# Designing a minibinder against a membrane-bound lysozyme inhibitor

The target is the membrane-bound lysozyme inhibitor of c-type lysozyme from Wenxinia marina.

Target sequence: MMPRIMVTGAACLAATAAAADADMRRIDYTCDRGALIEAAYFDVDGEPEAVALTLEGRLIGLFAENTGAQVRYGWPSDGSNYVWLIEGGAAQLLWSNGAEQSESVLLQECLPE

Starting binder: QISKKEVIKILKKLQKKLEGSKYKKAAEYLFEAAKAFEEFDYKEMKFLKKVLEKLIEKAEKEEKK

Structure prediction before any mutation:
């Protein structure tokens, strides 16, 4: 561990990451078949809170649901909704059918850049 | 029923509360996203309002304590 002069904090790490400003991070994704998703992540108190996805000119707004080994964003209601699932550095866009408790993959292998 | 023009007014008021905070850019992004839609579901409006309100709550906590 390099505790004395750890050049940490936003400035040093921001050189390799999406621009991070006041708990908002923007990451562009390319998914299978070349689909493009622009994501803006909003954190509150250092914890995931929400993500705004732009896909084909539409805004899909989702809220963070849990914090396990994966980061999942959904809509806290009873119906069918999009889900944005991030696992192992890759993301997927899913369609959740709340009544059947089933999820279909809409876009997969969404990778940053 | 509330019109898009009235929704935009509400969102602008929320965004302006964040102009002096470190969340200024996030608030601007959210407001511009709202303005860019010619048609949107009220679900998107509720999302934008809720996120802006959450950011305001955090900003107010940081200013006072």
């Amino acid at each position: 561990m390099m505790p004395r002069i750890m050049v940490t904090g936003a400035a040093c790490l921001a050189a390799t990451a999406a621009a991070a400003d006041a708990d908002m991070r923007r990451i562009d994704y390319t998914c299978d078949r070349g689909a493009l998703i622009e994501a803006a992540y909003f954190d509150v108190d250092g914890e995931p809170e929400a993500v705004a996805l732009t896909l084909e000119g539409r805004l899909i707004g989702l809220f963070a649901e849990n914090t396990g080994a994966q980061v999942r964003y959904g809509w806290p209601s009873d119906g069918s909704n999009y889900v944005w699932l991030i696992e192992g550095g890759a993301a997927q866009l899913l369609w959740s059918n709340g009544a059947e408790q089933s999820e279909s993959v809409l876009l997969q292998e969404c990778l940053p850049e | 029923q509330i019109s898009k023009k009235e929704v935009i007014k509400i969102l602008k008021k929320l965004q302006k509360k964040l102009e002096g905070s470190k969340y200024k850019k996030a608030a601007e992004y959210l407001f511009e996203a709202a303005k860019a839609f010619e048609e949107f579901d009220y679900k998107e409006m509720k999302f934008l309002k809720k996120v802006l309100e959450k950011l305001i709550e955090k900003a107010e906590k940081e200013e006072k304590k």

All structures and binding outcomes here come from computation, and none has been measured.

## Helix 3 and the region around binder position 23

What does K43W, in helix 3, do to the starting design?

Prediction: The modelled interface deteriorates. Binder Lys43 rests against target Trp75 and hydrogen-bonds to target Asn81, whereas the mutant cannot be placed reliably. A rigid indole may suit this spot less well than a flexible chain with a polar tip.

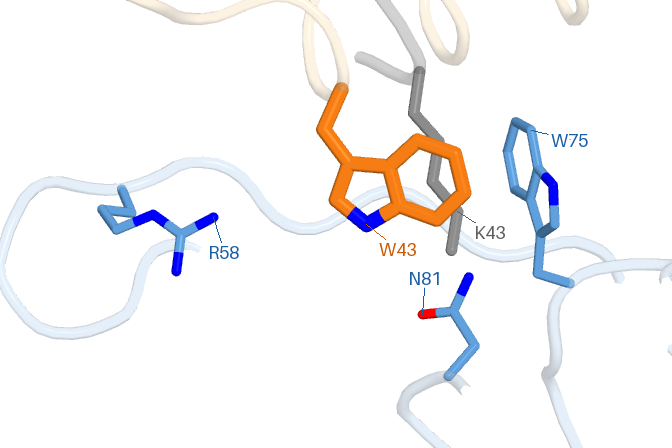
K43W near target Arg58, Trp75 and Asn81, with the old side chain gray, the new one orange and target residues blue. In every panel, a dashed line is a polar contact in that particular model; the text counts only contacts that most of the models share.

How does the loop substitution Y23T fare?

Prediction: It is computed to be highly unfavorable. Binder Tyr23 lies against target Ala22 and Asp23, and with threonine no dependable binding arrangement emerges. The short side chain probably cannot cover the same surface.

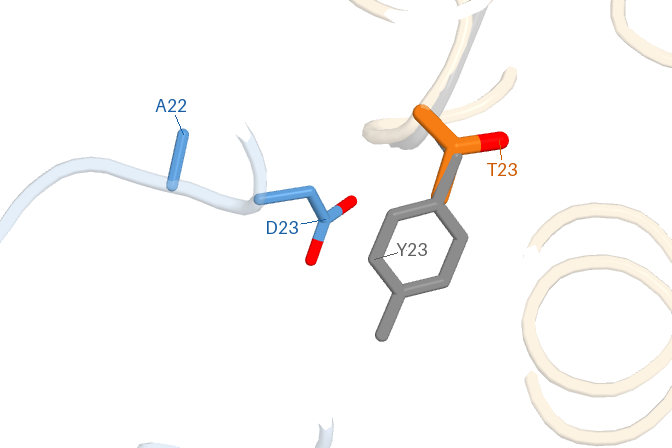
Y23T beside target Ala22 and Asp23.

What follows from K25E/F37W/K43R?

Prediction: Modelled binding is essentially unchanged. Binder Arg43 retains the contacts with target Trp75 and Asn81, and binder Trp37 keeps target Leu59 but not Arg58. Binder Glu25 gives up lysine's salt bridge to target Asp21, suggesting that this pairing is dispensable, unless the other substitutions compensate.

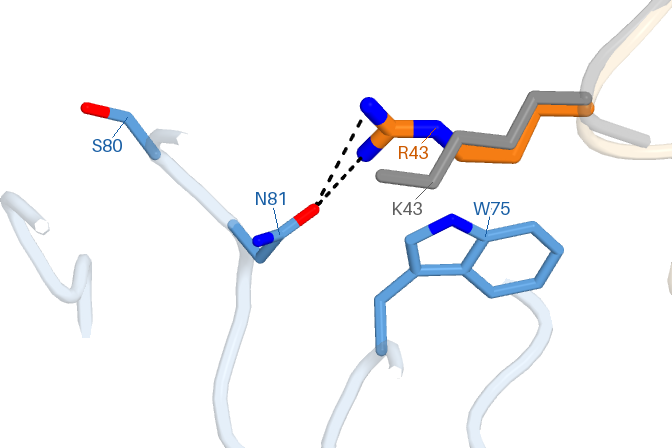
K43R with target Trp75, Ser80 and Asn81.

And if the mutant is A26Y/E44M/F47I?

Prediction: It badly underperforms in silico, with no trustworthy placement. Binder Phe47 normally fills a broad patch that includes target Ala50, Val51, Ala52, Gly61, Leu62, Phe63 and Trp75. Isoleucine may underfill it, or tyrosine may crowd target Met24 and Phe42 where binder Ala26 fitted. The starting binder remains the working design.

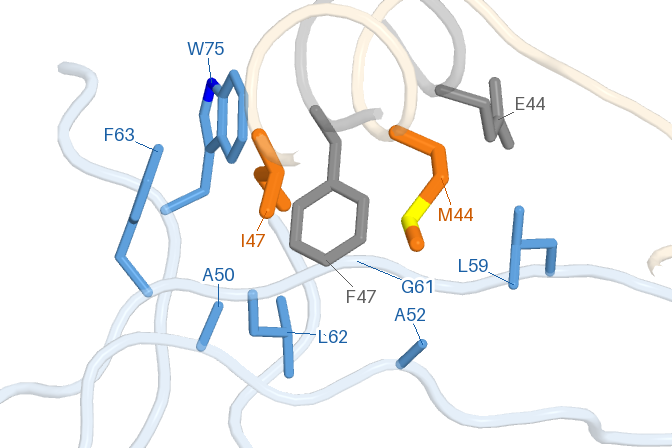
F47I and E44M among target Ala50, Ala52, Leu59, Gly61, Leu62, Phe63 and Trp75.

Where does Y23F/K25L/V51A lead?

Prediction: The predicted effect is strongly negative, and the binder's position becomes uncertain. The binder sheds the Tyr23 hydroxyl, the charge that pairs with target Asp21, and part of the Val51 side chain that meets target Phe42. These costs cannot be separated.

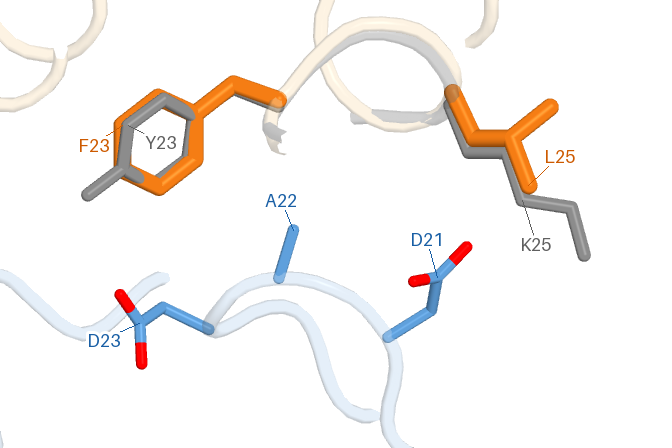
Y23F and K25L, laid onto the earlier pose, near target Asp21, Ala22 and Asp23.

What about Y23I/E44W/F47L?

Prediction: The modelled interface deteriorates sharply. Again no convincing complex forms. Two of the binder's contacting rings become aliphatic, while Glu44, which only grazes target Leu59, becomes bulky. Greasy side chains alone seem insufficient, and shape probably matters too.

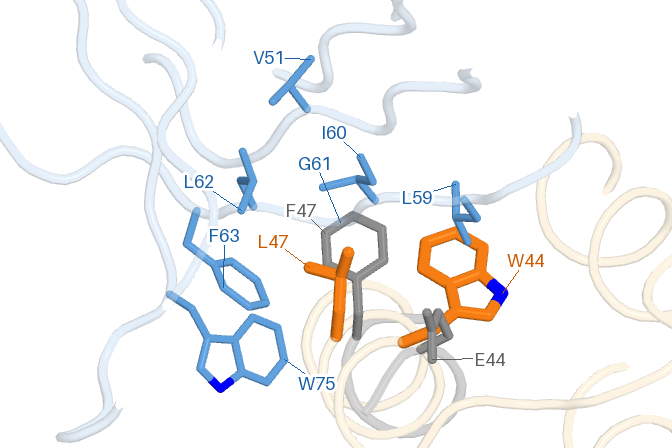
F47L and E44W, laid onto the earlier pose, near target Val51, Leu59, Gly61, Phe63 and Trp75.

## The strand edge at target Leu59

What happens with F37N, in the loop after helix 2?

Prediction: This substitution is predicted to boost binding. Binder Phe37 leans on target Arg58 and Leu59, while asparagine hydrogen-bonds to the backbone of Leu59. An exposed strand edge offers polar partners that a small amide can satisfy and a phenyl ring cannot, which plausibly explains the gain. The mutant becomes the working design.

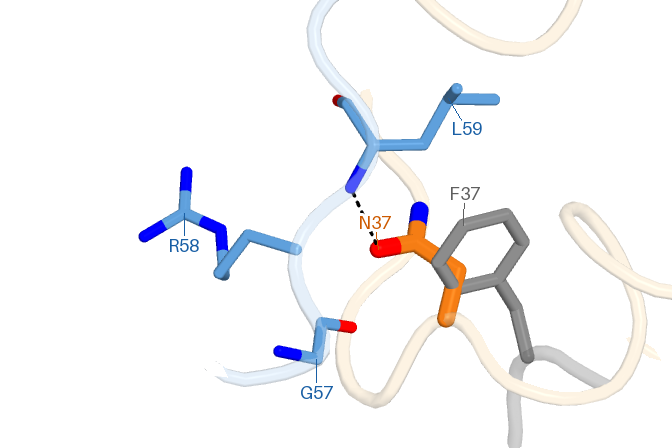
F37N beside target Gly57, Arg58 and Leu59.

## Helix 2 and the far end of helix 3

With Asn37 in the binder, how does A26V/Y29E/K58R compare?

Prediction: The combination is computed to be very unfavorable. Binder Arg58 keeps the salt bridge to target Asp45 and adds one to Asp23, and binder Glu29 pairs with target Arg26. However, Glu29 abandons tyrosine's packing on target Met24 and Ala40, and binder position 26 moves from target Phe42 to Met24. Exposed salt bridges may be poor compensation for lost nonpolar contact.

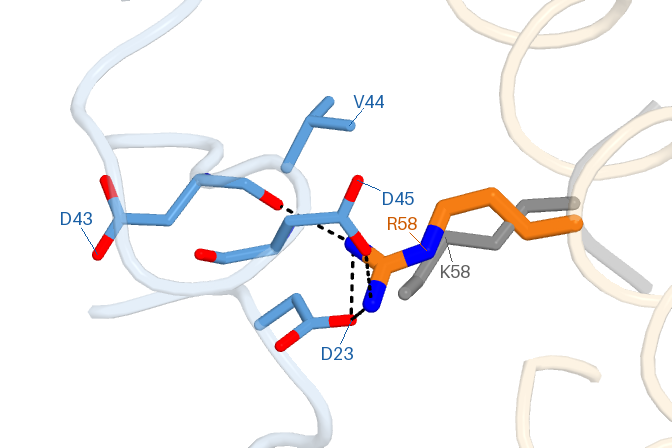
K58R with target Asp23, Asp43, Val44 and Asp45.

What comes of A26M/F47E/K58Y?

Prediction: In silico, it roughly ties with the working design. The binder docks differently: its Glu47 has no lasting contact, its Met26 meets target Phe42 and Ala50, and its Tyr58 reaches target Phe63 and Pro76. The tie therefore says little about whether the original pocket tolerates a charge, and the mutant is not kept.

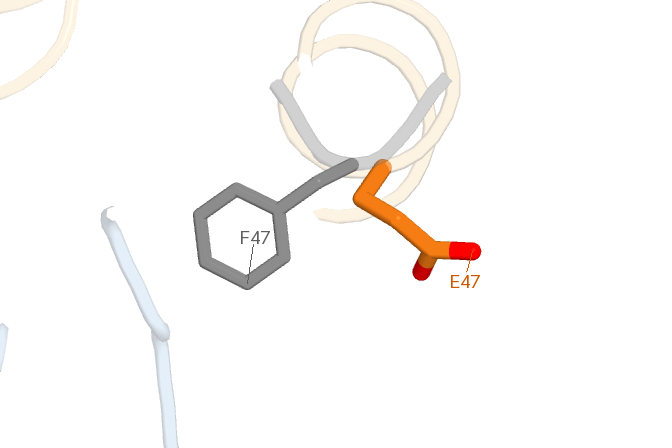
F47E, with the old binder laid onto the new pose and no target residue near enough to draw.

How does A26S/Y29I/K58F perform?

Prediction: The modelled interface improves. Binder Phe58 exchanges the salt bridge to target Asp45 for packing on Ala20, Asp21, Ala22 and Val44. Binder Ser26 hydrogen-bonds to the backbone of target Met24, while binder Ile29 packs on that methionine. The binder shifts, bringing its Leu30 to target Met24 and its Lys54 to target Phe42. No single substitution can claim the credit, and all three enter the working design.

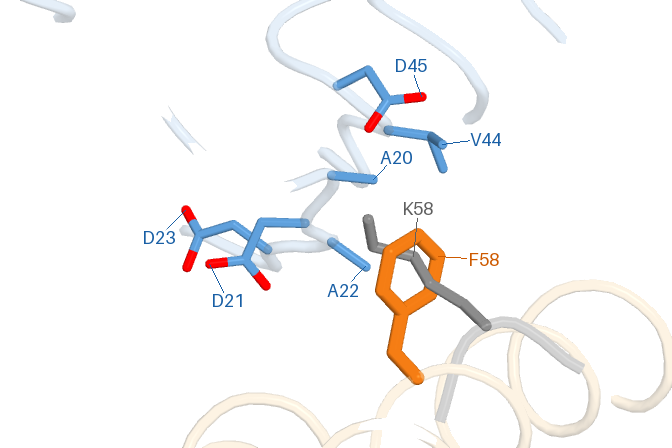
K58F among target Ala20, Asp21, Ala22, Asp23, Val44 and Asp45.

## The target's sheet and its margins

What is the effect of S26Y/N37Y/F47H?

Prediction: It is expected to diminish binding greatly, and the model settles on no reliable arrangement. Tyrosines replace the two small binder residues that bond to the backbone of target Met24 and Leu59. Histidine also brings polarity to a largely nonpolar pocket. Any of these could be responsible.

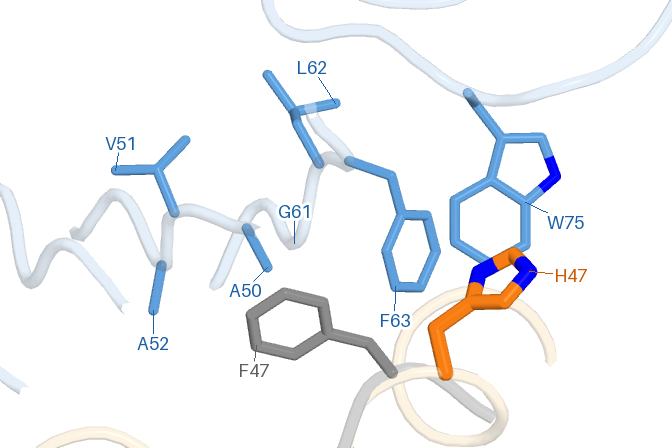
F47H, laid onto the earlier pose, near target Ala50, Val51, Ala52, Gly61, Leu62, Phe63 and Trp75.

How does the interface respond to K22R/A33K/K43Q?

Prediction: The predicted effect is positive. Where binder Ala33 hardly reaches the target, lysine lies on target Ala52 and hydrogen-bonds to Thr54 and the backbone of Glu38. Binder Gln43 stays on target Trp75 and restores the bond to Asn81, and the binder's own Glu38 gains a backbone-to-backbone bond with target Gly57. Together these seem to outweigh the salt bridge to target Asp21 that binder position 22 loses. This mutant is the new working design.

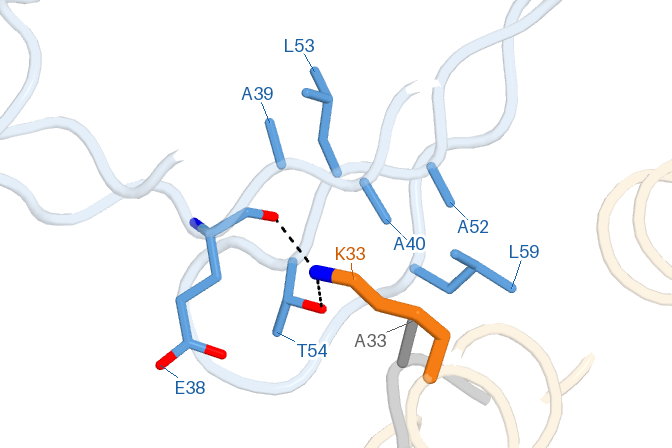
A33K with target Glu38, Ala39, Ala40, Ala52, Leu53, Thr54 and Leu59.

What does I29Y/N37M/K54R bring?

Prediction: The mutant underperforms in silico. Binder Tyr29 adds contact with target Ala40, and binder Arg54 leaves target Phe42 for a salt bridge with Glu49. Yet binder positions 26, 33 and 37 all lose their hydrogen bonds to the target backbone, a likely source of the decline.

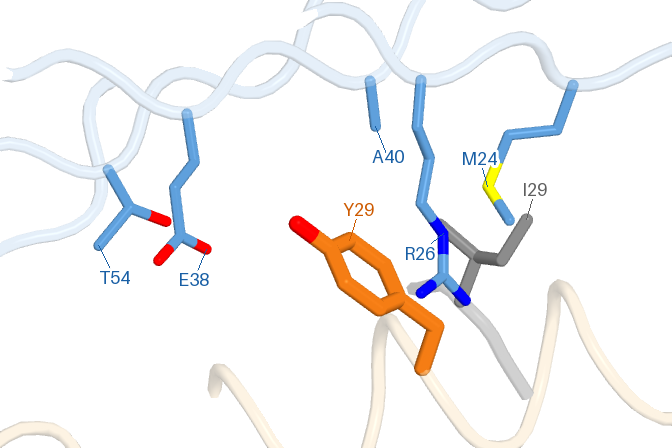
I29Y with target Met24, Arg26, Glu38, Ala40 and Thr54.

And K25E/N37M/V51A?

Prediction: The modelled interface deteriorates substantially. Binder position 25 has no stable contact before or after. Binder Met37 touches target Leu59 but cannot replace the amide's hydrogen bond, and binder Ala51 scarcely reaches target Phe42. The bonds to target Gly57 and Asn81 also vanish, so the damage appears to spread beyond the substituted sites.

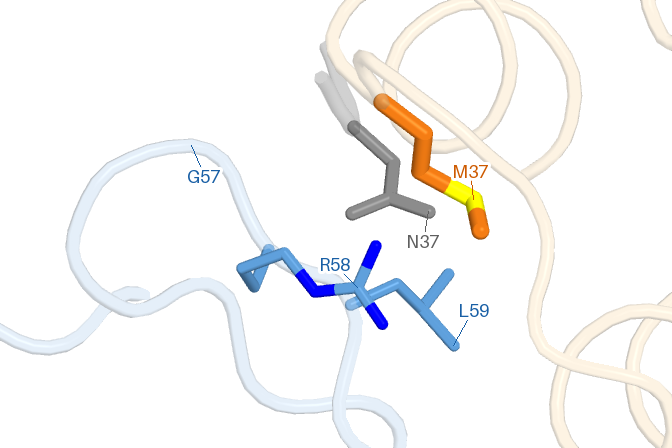
N37M beside target Gly57, Arg58 and Leu59.

What should we expect from Y23F/N37M/E53R?

Prediction: It is computed to be markedly unfavorable. Binder position 23 moves from target Ala22 to Asp23, while binder position 53 stays out of steady contact. Once more the backbone bonds to target Leu59 and Gly57 are missing. Every mutant with Met37 underperforms, which supports asparagine there, although methionine is never tested alone.

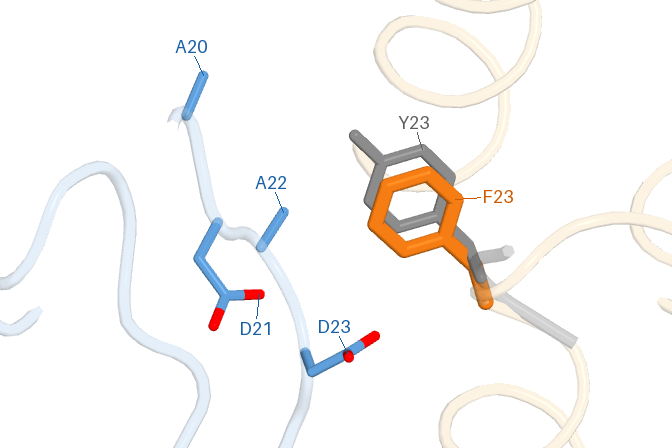
Y23F near target Ala20, Asp21, Ala22 and Asp23.

How does K25E/F40L/K50M turn out?

Prediction: The predicted effect is negative. Binder Met50 lies on target Phe63 just as lysine does, binder Leu40 only brushes target Leu59, and binder Glu25 finds no partner. Binder Glu44 gains a salt bridge to target Arg58, but binder Ser26 loses its bond to the target Met24 backbone. The contacts offer no clear explanation.

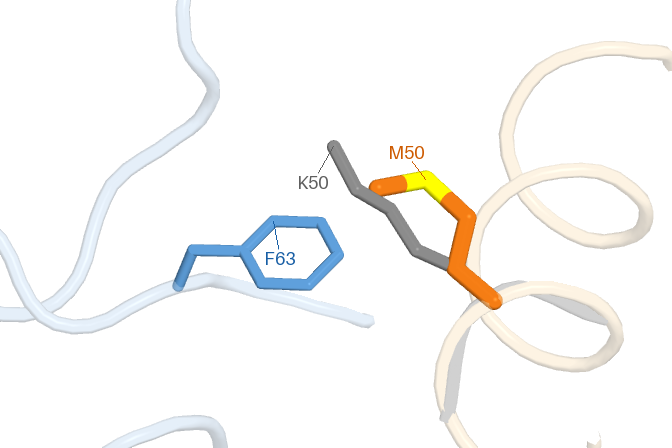
K50M beside target Phe63.

## What this target asks of a binder

The best design carries K22R/A26S/Y29I/A33K/F37N/K43Q/K58F. It far outperforms the start in silico, and its interface is modelled with confidence.

Final binder: QISKKEVIKILKKLQKKLEGSRYKKSAEILFEKAKANEEFDYQEMKFLKKVLEKLIEFAEKEEKK

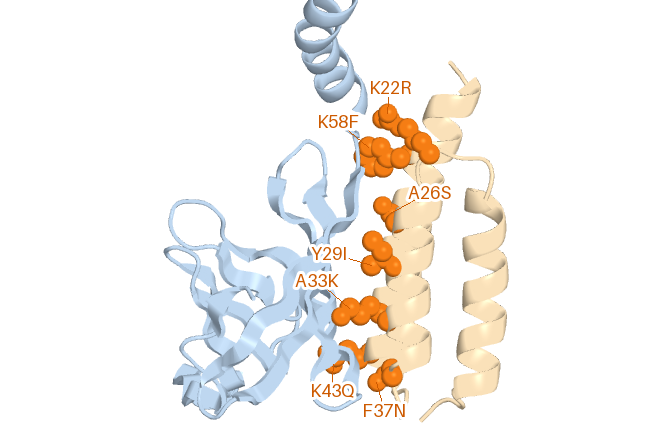
The final complex, with the target pale blue, the binder pale orange and side chains that differ from the start as orange spheres.

The predictions favor a well-fitted nonpolar center. In this pose, binder Phe47 fills the patch between target Ala50 and Trp75, and binder Val51, Leu55 and the stem of Lys54 cover target Phe42. Binder Ile29 and Leu30 meet target Met24, Leu48 meets target Leu59, Phe58 lies over target Ala22 and Val44, and Tyr23 also rests on that alanine.

Around this center, they favor polar groups that reach the target's backbone: binder Asn37 to Leu59, Ser26 to Met24 and Lys33 to Glu38. Only asparagine's benefit is shown in isolation. At binder position 43, a flexible polar chain suits target Trp75 and Asn81.

They argue against threonine at binder position 23 and tryptophan at 43. Less directly, they discourage other replacements for Tyr23, tyrosine at 26, methionine at 37, alanine at 51, and trading packing or backbone hydrogen bonds for surface salt bridges.